Engineer: The target is bacteriohemerythrin from Cohaesibacter: MTLIEWEEGRHLVGVDEMDSVHQEFTLIVNRLGETQDPSIFKSLFIQLLEHTQEHFALEDQLMEETGFRGFEDHREEHERVLKQMNYINEKVQAGNLDFGRAFVEDLPRWFDLHADTMDNALAVHLKAAPEADSFAV

The starting nanobody, numbered sequentially, is: EVQLVESGGGLVQPGGSLTLSCAASGFTVSDYVMAWYRQAPGKKRELVAGVFLRDSLAYMDSVKGRFTISRDNAKNSVYLQMNSLRAEDTAVYYCAAARGFSIVFDYWGQGTLVTVSS

Analyst: All structures and binding outcomes here are computed predictions, not measurements.

Engineer: Is Phe52Arg + Leu57Arg + Ile103His in the binder deleterious to binding?

Analyst: Yes, it is predicted to be severely deleterious, so the starting design remains the baseline. In CDR2, Phe52 rests against the target's Phe99, Ala102, Phe103 and Asp106, while Leu57 only grazes target Asp98. In CDR3, Ile103 lies against target Gln84, Tyr87 and Ile88. The mutant cannot be placed reliably. Polar side chains probably suit those largely hydrophobic patches poorly, but no single mutation can be blamed.

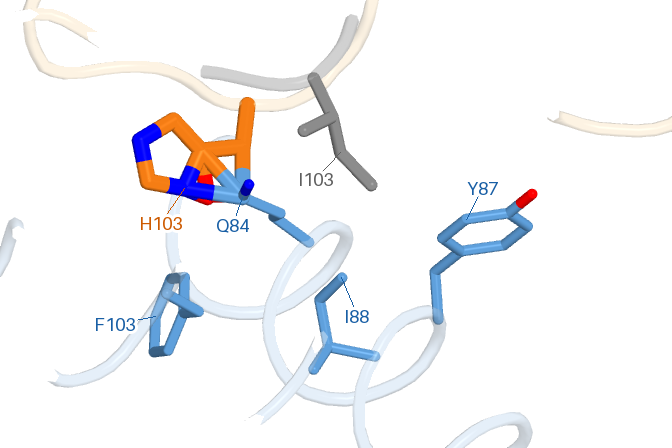
Ile103His, with the old side chain in gray, the new one in orange, and target Gln84, Tyr87, Ile88 and Phe103 in blue. Throughout, dashed lines are the polar contacts of just the one model drawn; only those that persist from model to model count as bonds in the text.

Engineer: Should I expect Val104Ile to leave binding intact, or change it?

Analyst: Expect a change for the better, making this the new baseline. Val104 in CDR3 has no consistent contact, whereas isoleucine reaches target Gln84, and binder Ile103 gains a backbone hydrogen bond to that residue. The extra carbon may help seat the loop against the helix.

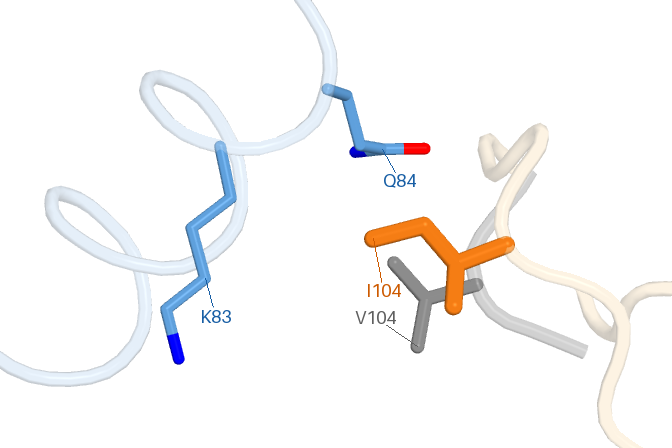
Val104Ile beside target Lys83 and Gln84.

Engineer: Is the nanobody a worse binder after Phe101Leu?

Analyst: Yes, it is predicted to bind worse, and the baseline stays. Both side chains contact target Phe103, Asp106, Leu107 and Trp110, but the mutant loses a backbone hydrogen bond to target Arg80. The smaller leucine may position this version of CDR3 less well.

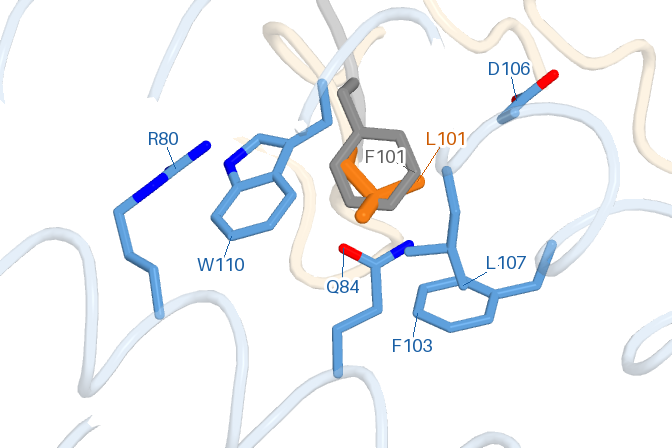
Phe101Leu among target Arg80, Phe103, Asp106, Leu107 and Trp110.

Engineer: Would the Ser56Ile mutant bind better or worse than the baseline?

Analyst: Far worse in the predictions, so it is dropped. Ser56 in CDR2 sits against target Ala102 and hydrogen-bonds to target Glu105. The mutant has no dependable pose, but a branched hydrocarbon cannot supply that bond and plausibly fits badly beside the carboxylate.

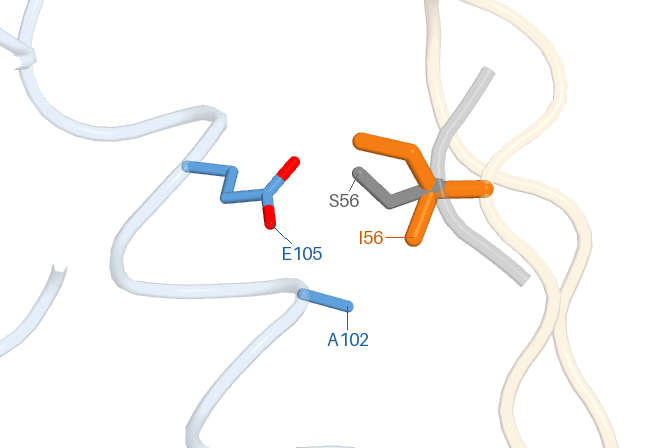
Ser56Ile beside target Ala102 and Glu105.

Engineer: How does Phe101Tyr fare compared with the baseline?

Analyst: It is predicted to fare worse, so phenylalanine stays. That ring nestles against target Phe103, Leu107 and Trp110, where an added hydroxyl could be costly to bury. This is only an inference, because the mutant's placement is uncertain.

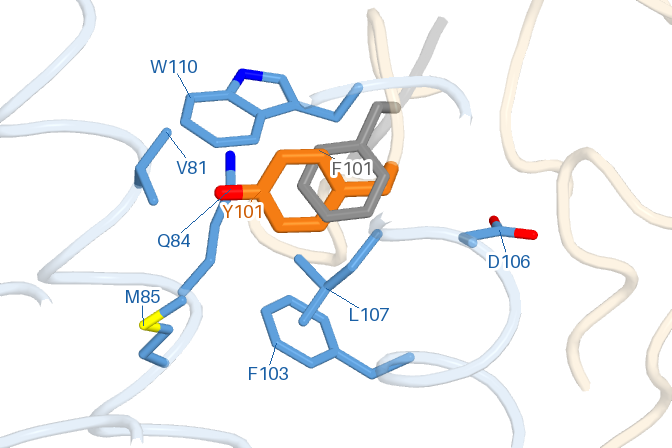
Phe101Tyr among target Val81, Met85, Phe103, Leu107 and Trp110.

Engineer: Is Ser56Arg deleterious to binding?

Analyst: No, it is predicted to be advantageous and joins the baseline. Arginine keeps the contact with target Ala102 and replaces serine's hydrogen bond with salt bridges to target Asp98 and Glu105. A long, positive side chain seems to suit these acids. Binder Met60 also gains contact with target Asn96 and Phe99, although target Asp106 loses its packing with binder Leu53 and its backbone hydrogen bond from binder Arg54.

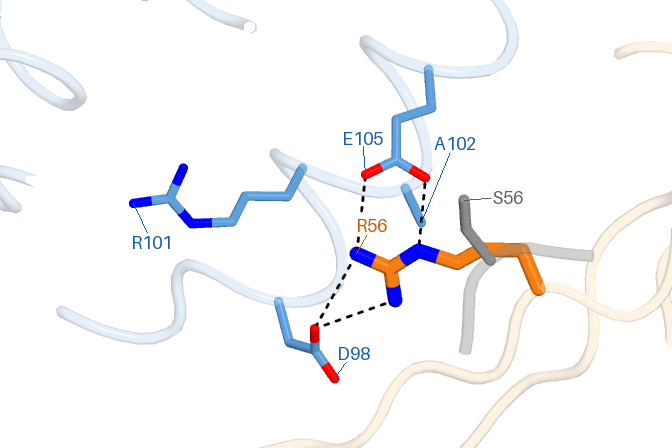
Ser56Arg with target Asp98, Arg101, Ala102 and Glu105.

Engineer: On this baseline, should I expect Phe101Leu to leave binding intact, or change it?

Analyst: Expect a change for the worse, so it is not kept. Leucine holds the same hydrophobic patch and the backbone hydrogen bond to target Gln84, but again loses the one to target Arg80. Binder Tyr37 also loses its hydrogen bond to target Tyr87. New contacts, from binder Leu53 to target Asp106 and binder Arg99 to target Arg80, apparently do not compensate.

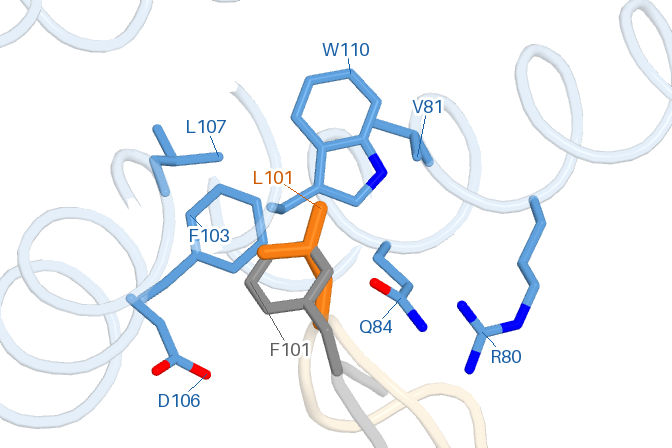
Phe101Leu with target Arg80, Gln84, Phe103, Leu107 and Trp110.

Engineer: Is the nanobody a worse binder after Arg54Ala?

Analyst: No, it is predicted to bind better, and this becomes the baseline. Arg54 in CDR2 sits near the target's Arg109, so alanine probably relieves repulsion. Its backbone hydrogen-bonds to target Asp106, and binder Leu53 settles against that aspartate again. The gain comes despite some losses, including the salt bridge from binder Arg56 to target Asp98.

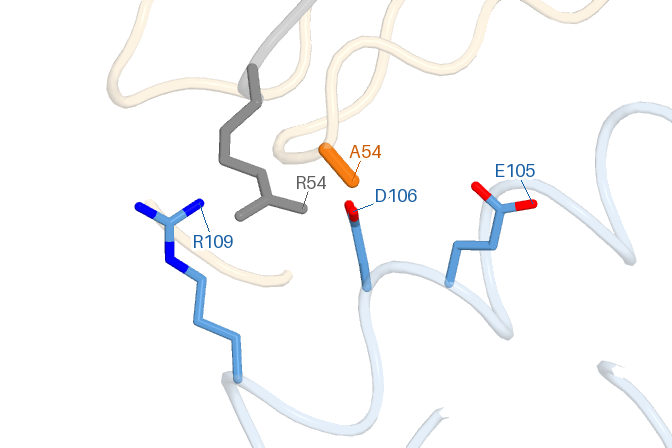
Arg54Ala near target Glu105, Asp106 and Arg109.

Engineer: Would the Ser102Thr mutant bind better or worse than the baseline?

Analyst: Worse, as modelled, so the baseline holds. Ser102 in CDR3 only brushes target Arg80 and Gln84, while threonine presses against Gln84 and hydrogen-bonds to it. Next door, binder Phe101 gains contact with target Val81 but loses its backbone bond to Arg80, which may outweigh the additions.

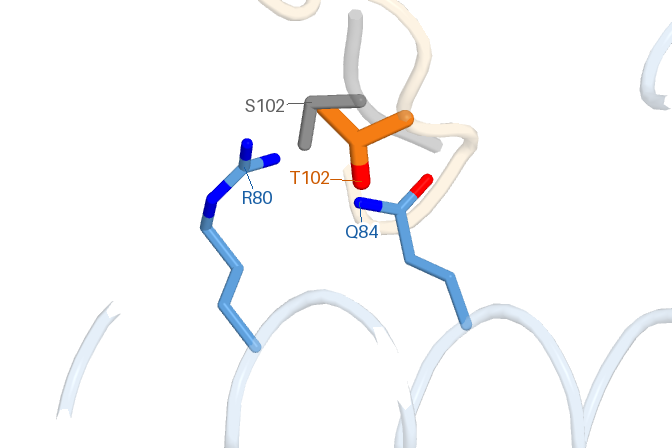
Ser102Thr beside target Arg80 and Gln84.

Engineer: How does Leu53Lys fare?

Analyst: Far worse in the predictions, and it is discarded. Leu53 in CDR2 leans on target Asp106 and makes a backbone hydrogen bond to it. Lysine loses both contacts and lies against target Arg109, while binder Ala54 also loses its bond to Asp106. Repulsion between the positive charges likely unsettles the loop.

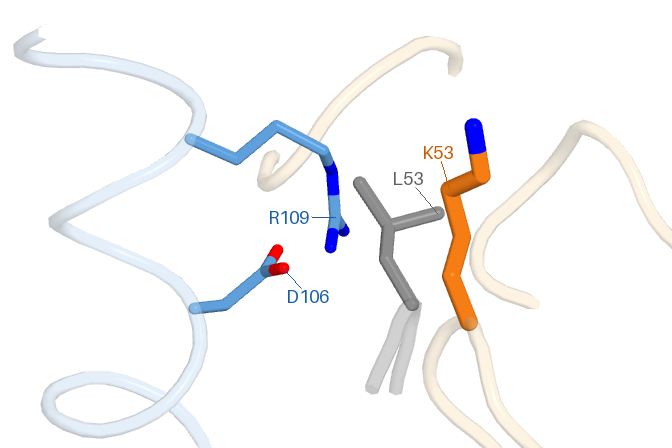
Leu53Lys near target Asp106 and Arg109.

Engineer: Is Ala98Gly + Phe101Leu + Ser102Thr deleterious to binding?

Analyst: No, it is computed to be advantageous, and all three CDR3 mutations enter the baseline. Binder Leu101 now retains the backbone bond to target Arg80 and adds target Val81 to its hydrophobic contacts. Binder Thr102 and Ile104 hydrogen-bond to target Gln84, and Ile104 reaches target Tyr87. Binder position 98 makes no lasting contact before or after. Since the other two mutations each rank worse alone, glycine may let the loop accommodate them, or they may complement each other. No mutant separates these possibilities.

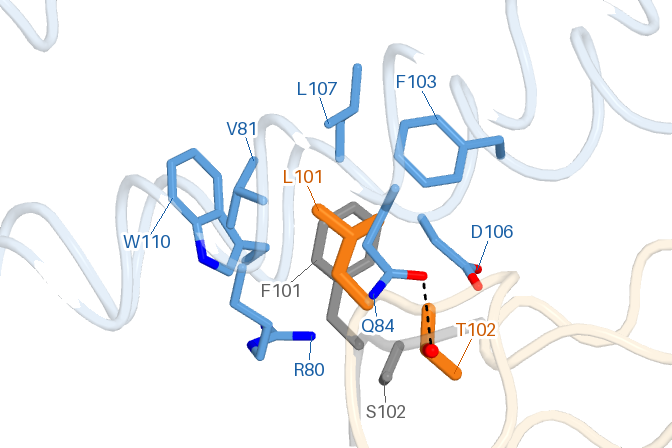
Phe101Leu + Ser102Thr with target Arg80, Val81, Gln84, Phe103 and Trp110.

Engineer: Should I expect Gly50Lys + Leu57Phe + Ile103Val to leave binding intact, or change it?

Analyst: Expect a large change for the worse, so the baseline stands. Binder positions 50 and 57 hardly meet the target in either form. Val103 still touches target Gln84 but lacks isoleucine's backbone bond there and its reach to target Tyr87 and Ile88. Binder Leu101 and Thr102 lose hydrogen bonds too. Reduced packing could be responsible, though so could fitting lysine into a glycine's space.

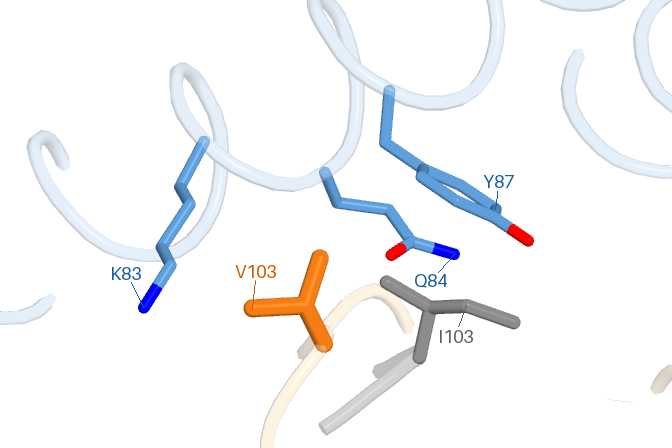
Ile103Val near target Lys83, Gln84 and Tyr87, with the old binder laid onto the new pose.

Engineer: Is the nanobody a worse binder after Ile103Leu?

Analyst: Yes, its predicted binding is worse, so isoleucine stays. Leucine keeps the backbone bond to target Gln84 and the contacts with target Tyr87 and Ile88, but trades packing against Gln84 for target Phe99. As the two side chains are isomers, the position of the branch probably matters.

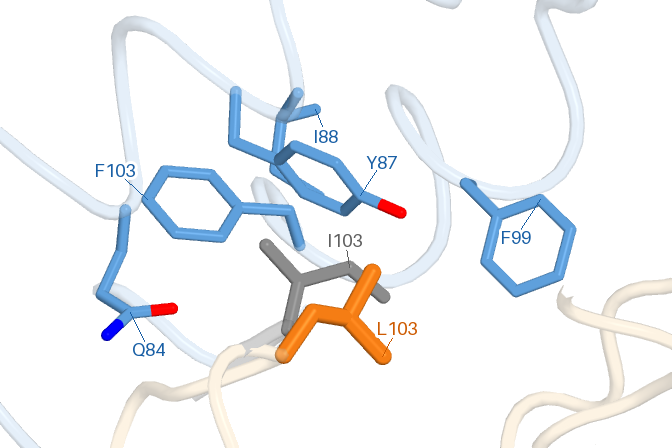
Ile103Leu among target Gln84, Tyr87, Ile88, Phe99 and Phe103.

Engineer: Would the Val33Ile mutant bind better or worse than the baseline?

Analyst: Better, by prediction, and it is carried forward. Either residue at this CDR1 position merely skims target Asp106. Binder Thr102 gains a hydrogen bond to target Arg80, while binder Ala54 and Leu101 lose some packing. The contacts do not clearly explain the improvement.

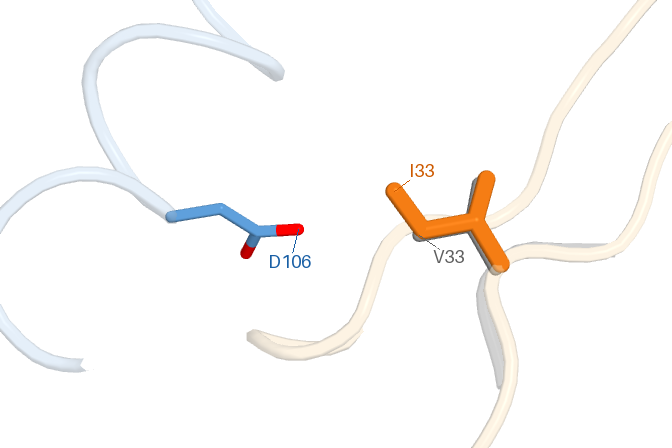
Val33Ile near target Asp106.

Engineer: How does Arg56Lys + Leu57Val + Ile103Leu fare compared with the baseline?

Analyst: It is predicted to fare far worse and is set aside. Lysine keeps the salt bridge to target Glu105 but no longer lies against target Arg101. Valine gives up a faint contact with target Asp98, and leucine again shifts its packing from target Gln84 to Phe99. Binder Tyr59 and Thr102 lose hydrogen bonds, and binder Ile104 leaves target Tyr87. Ile103Leu likely contributes, given its result alone, but each mutation's share is unknown.

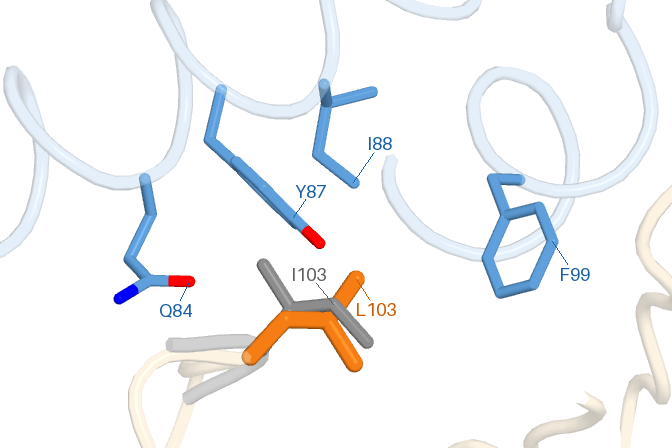
Ile103Leu with target Gln84, Tyr87, Ile88 and Phe99.

Engineer: Which design is best overall?

Analyst: The one with Val33Ile + Arg54Ala + Ser56Arg + Ala98Gly + Phe101Leu + Ser102Thr + Val104Ile. It has a confidently modelled interface and is predicted to bind far better than the start: EVQLVESGGGLVQPGGSLTLSCAASGFTVSDYIMAWYRQAPGKKRELVAGVFLADRLAYMDSVKGRFTISRDNAKNSVYLQMNSLRAEDTAVYYCAAGRGLTIIFDYWGQGTLVTVSS

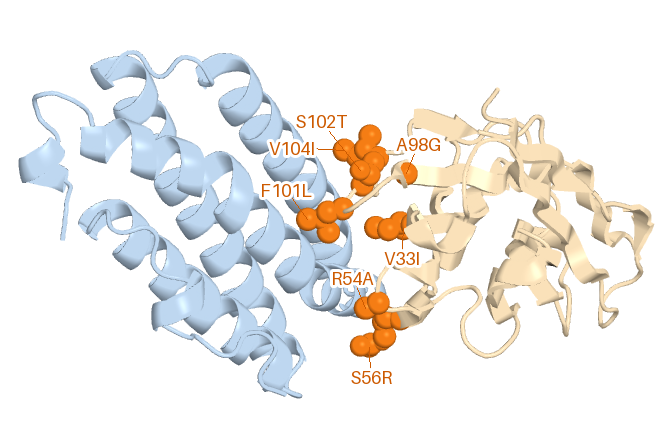
The final complex, with the target in pale blue, the binder in pale orange, and side chains that differ from the start as orange spheres.

Engineer: What does this target want from a binder?

Analyst: In CDR3, the predictions favor a hydrophobic residue at 101 against target Phe103 and Trp110, isoleucines at 103 and 104 against target Gln84 and Tyr87, and hydrogen bonds to target Arg80 and Gln84. Binder Leu101 and Thr102 are favored as a set with Gly98, but not singly. CDR1 does better with isoleucine at 33.

In CDR2, the favored design keeps Phe52 against target Phe99 and Phe103, with Leu53 and a small, neutral residue at 54 bonding through their backbones to target Asp106. Arginine at binder position 56 pairs with target Glu105. The binder's framework adds Leu47 against target Phe99 and Lys64 against target Asp98.

The predictions disfavor positive charge at binder positions 53 and 54, near target Arg109, as well as isoleucine at binder position 56, tyrosine at 101 and even the modest switch to leucine at 103.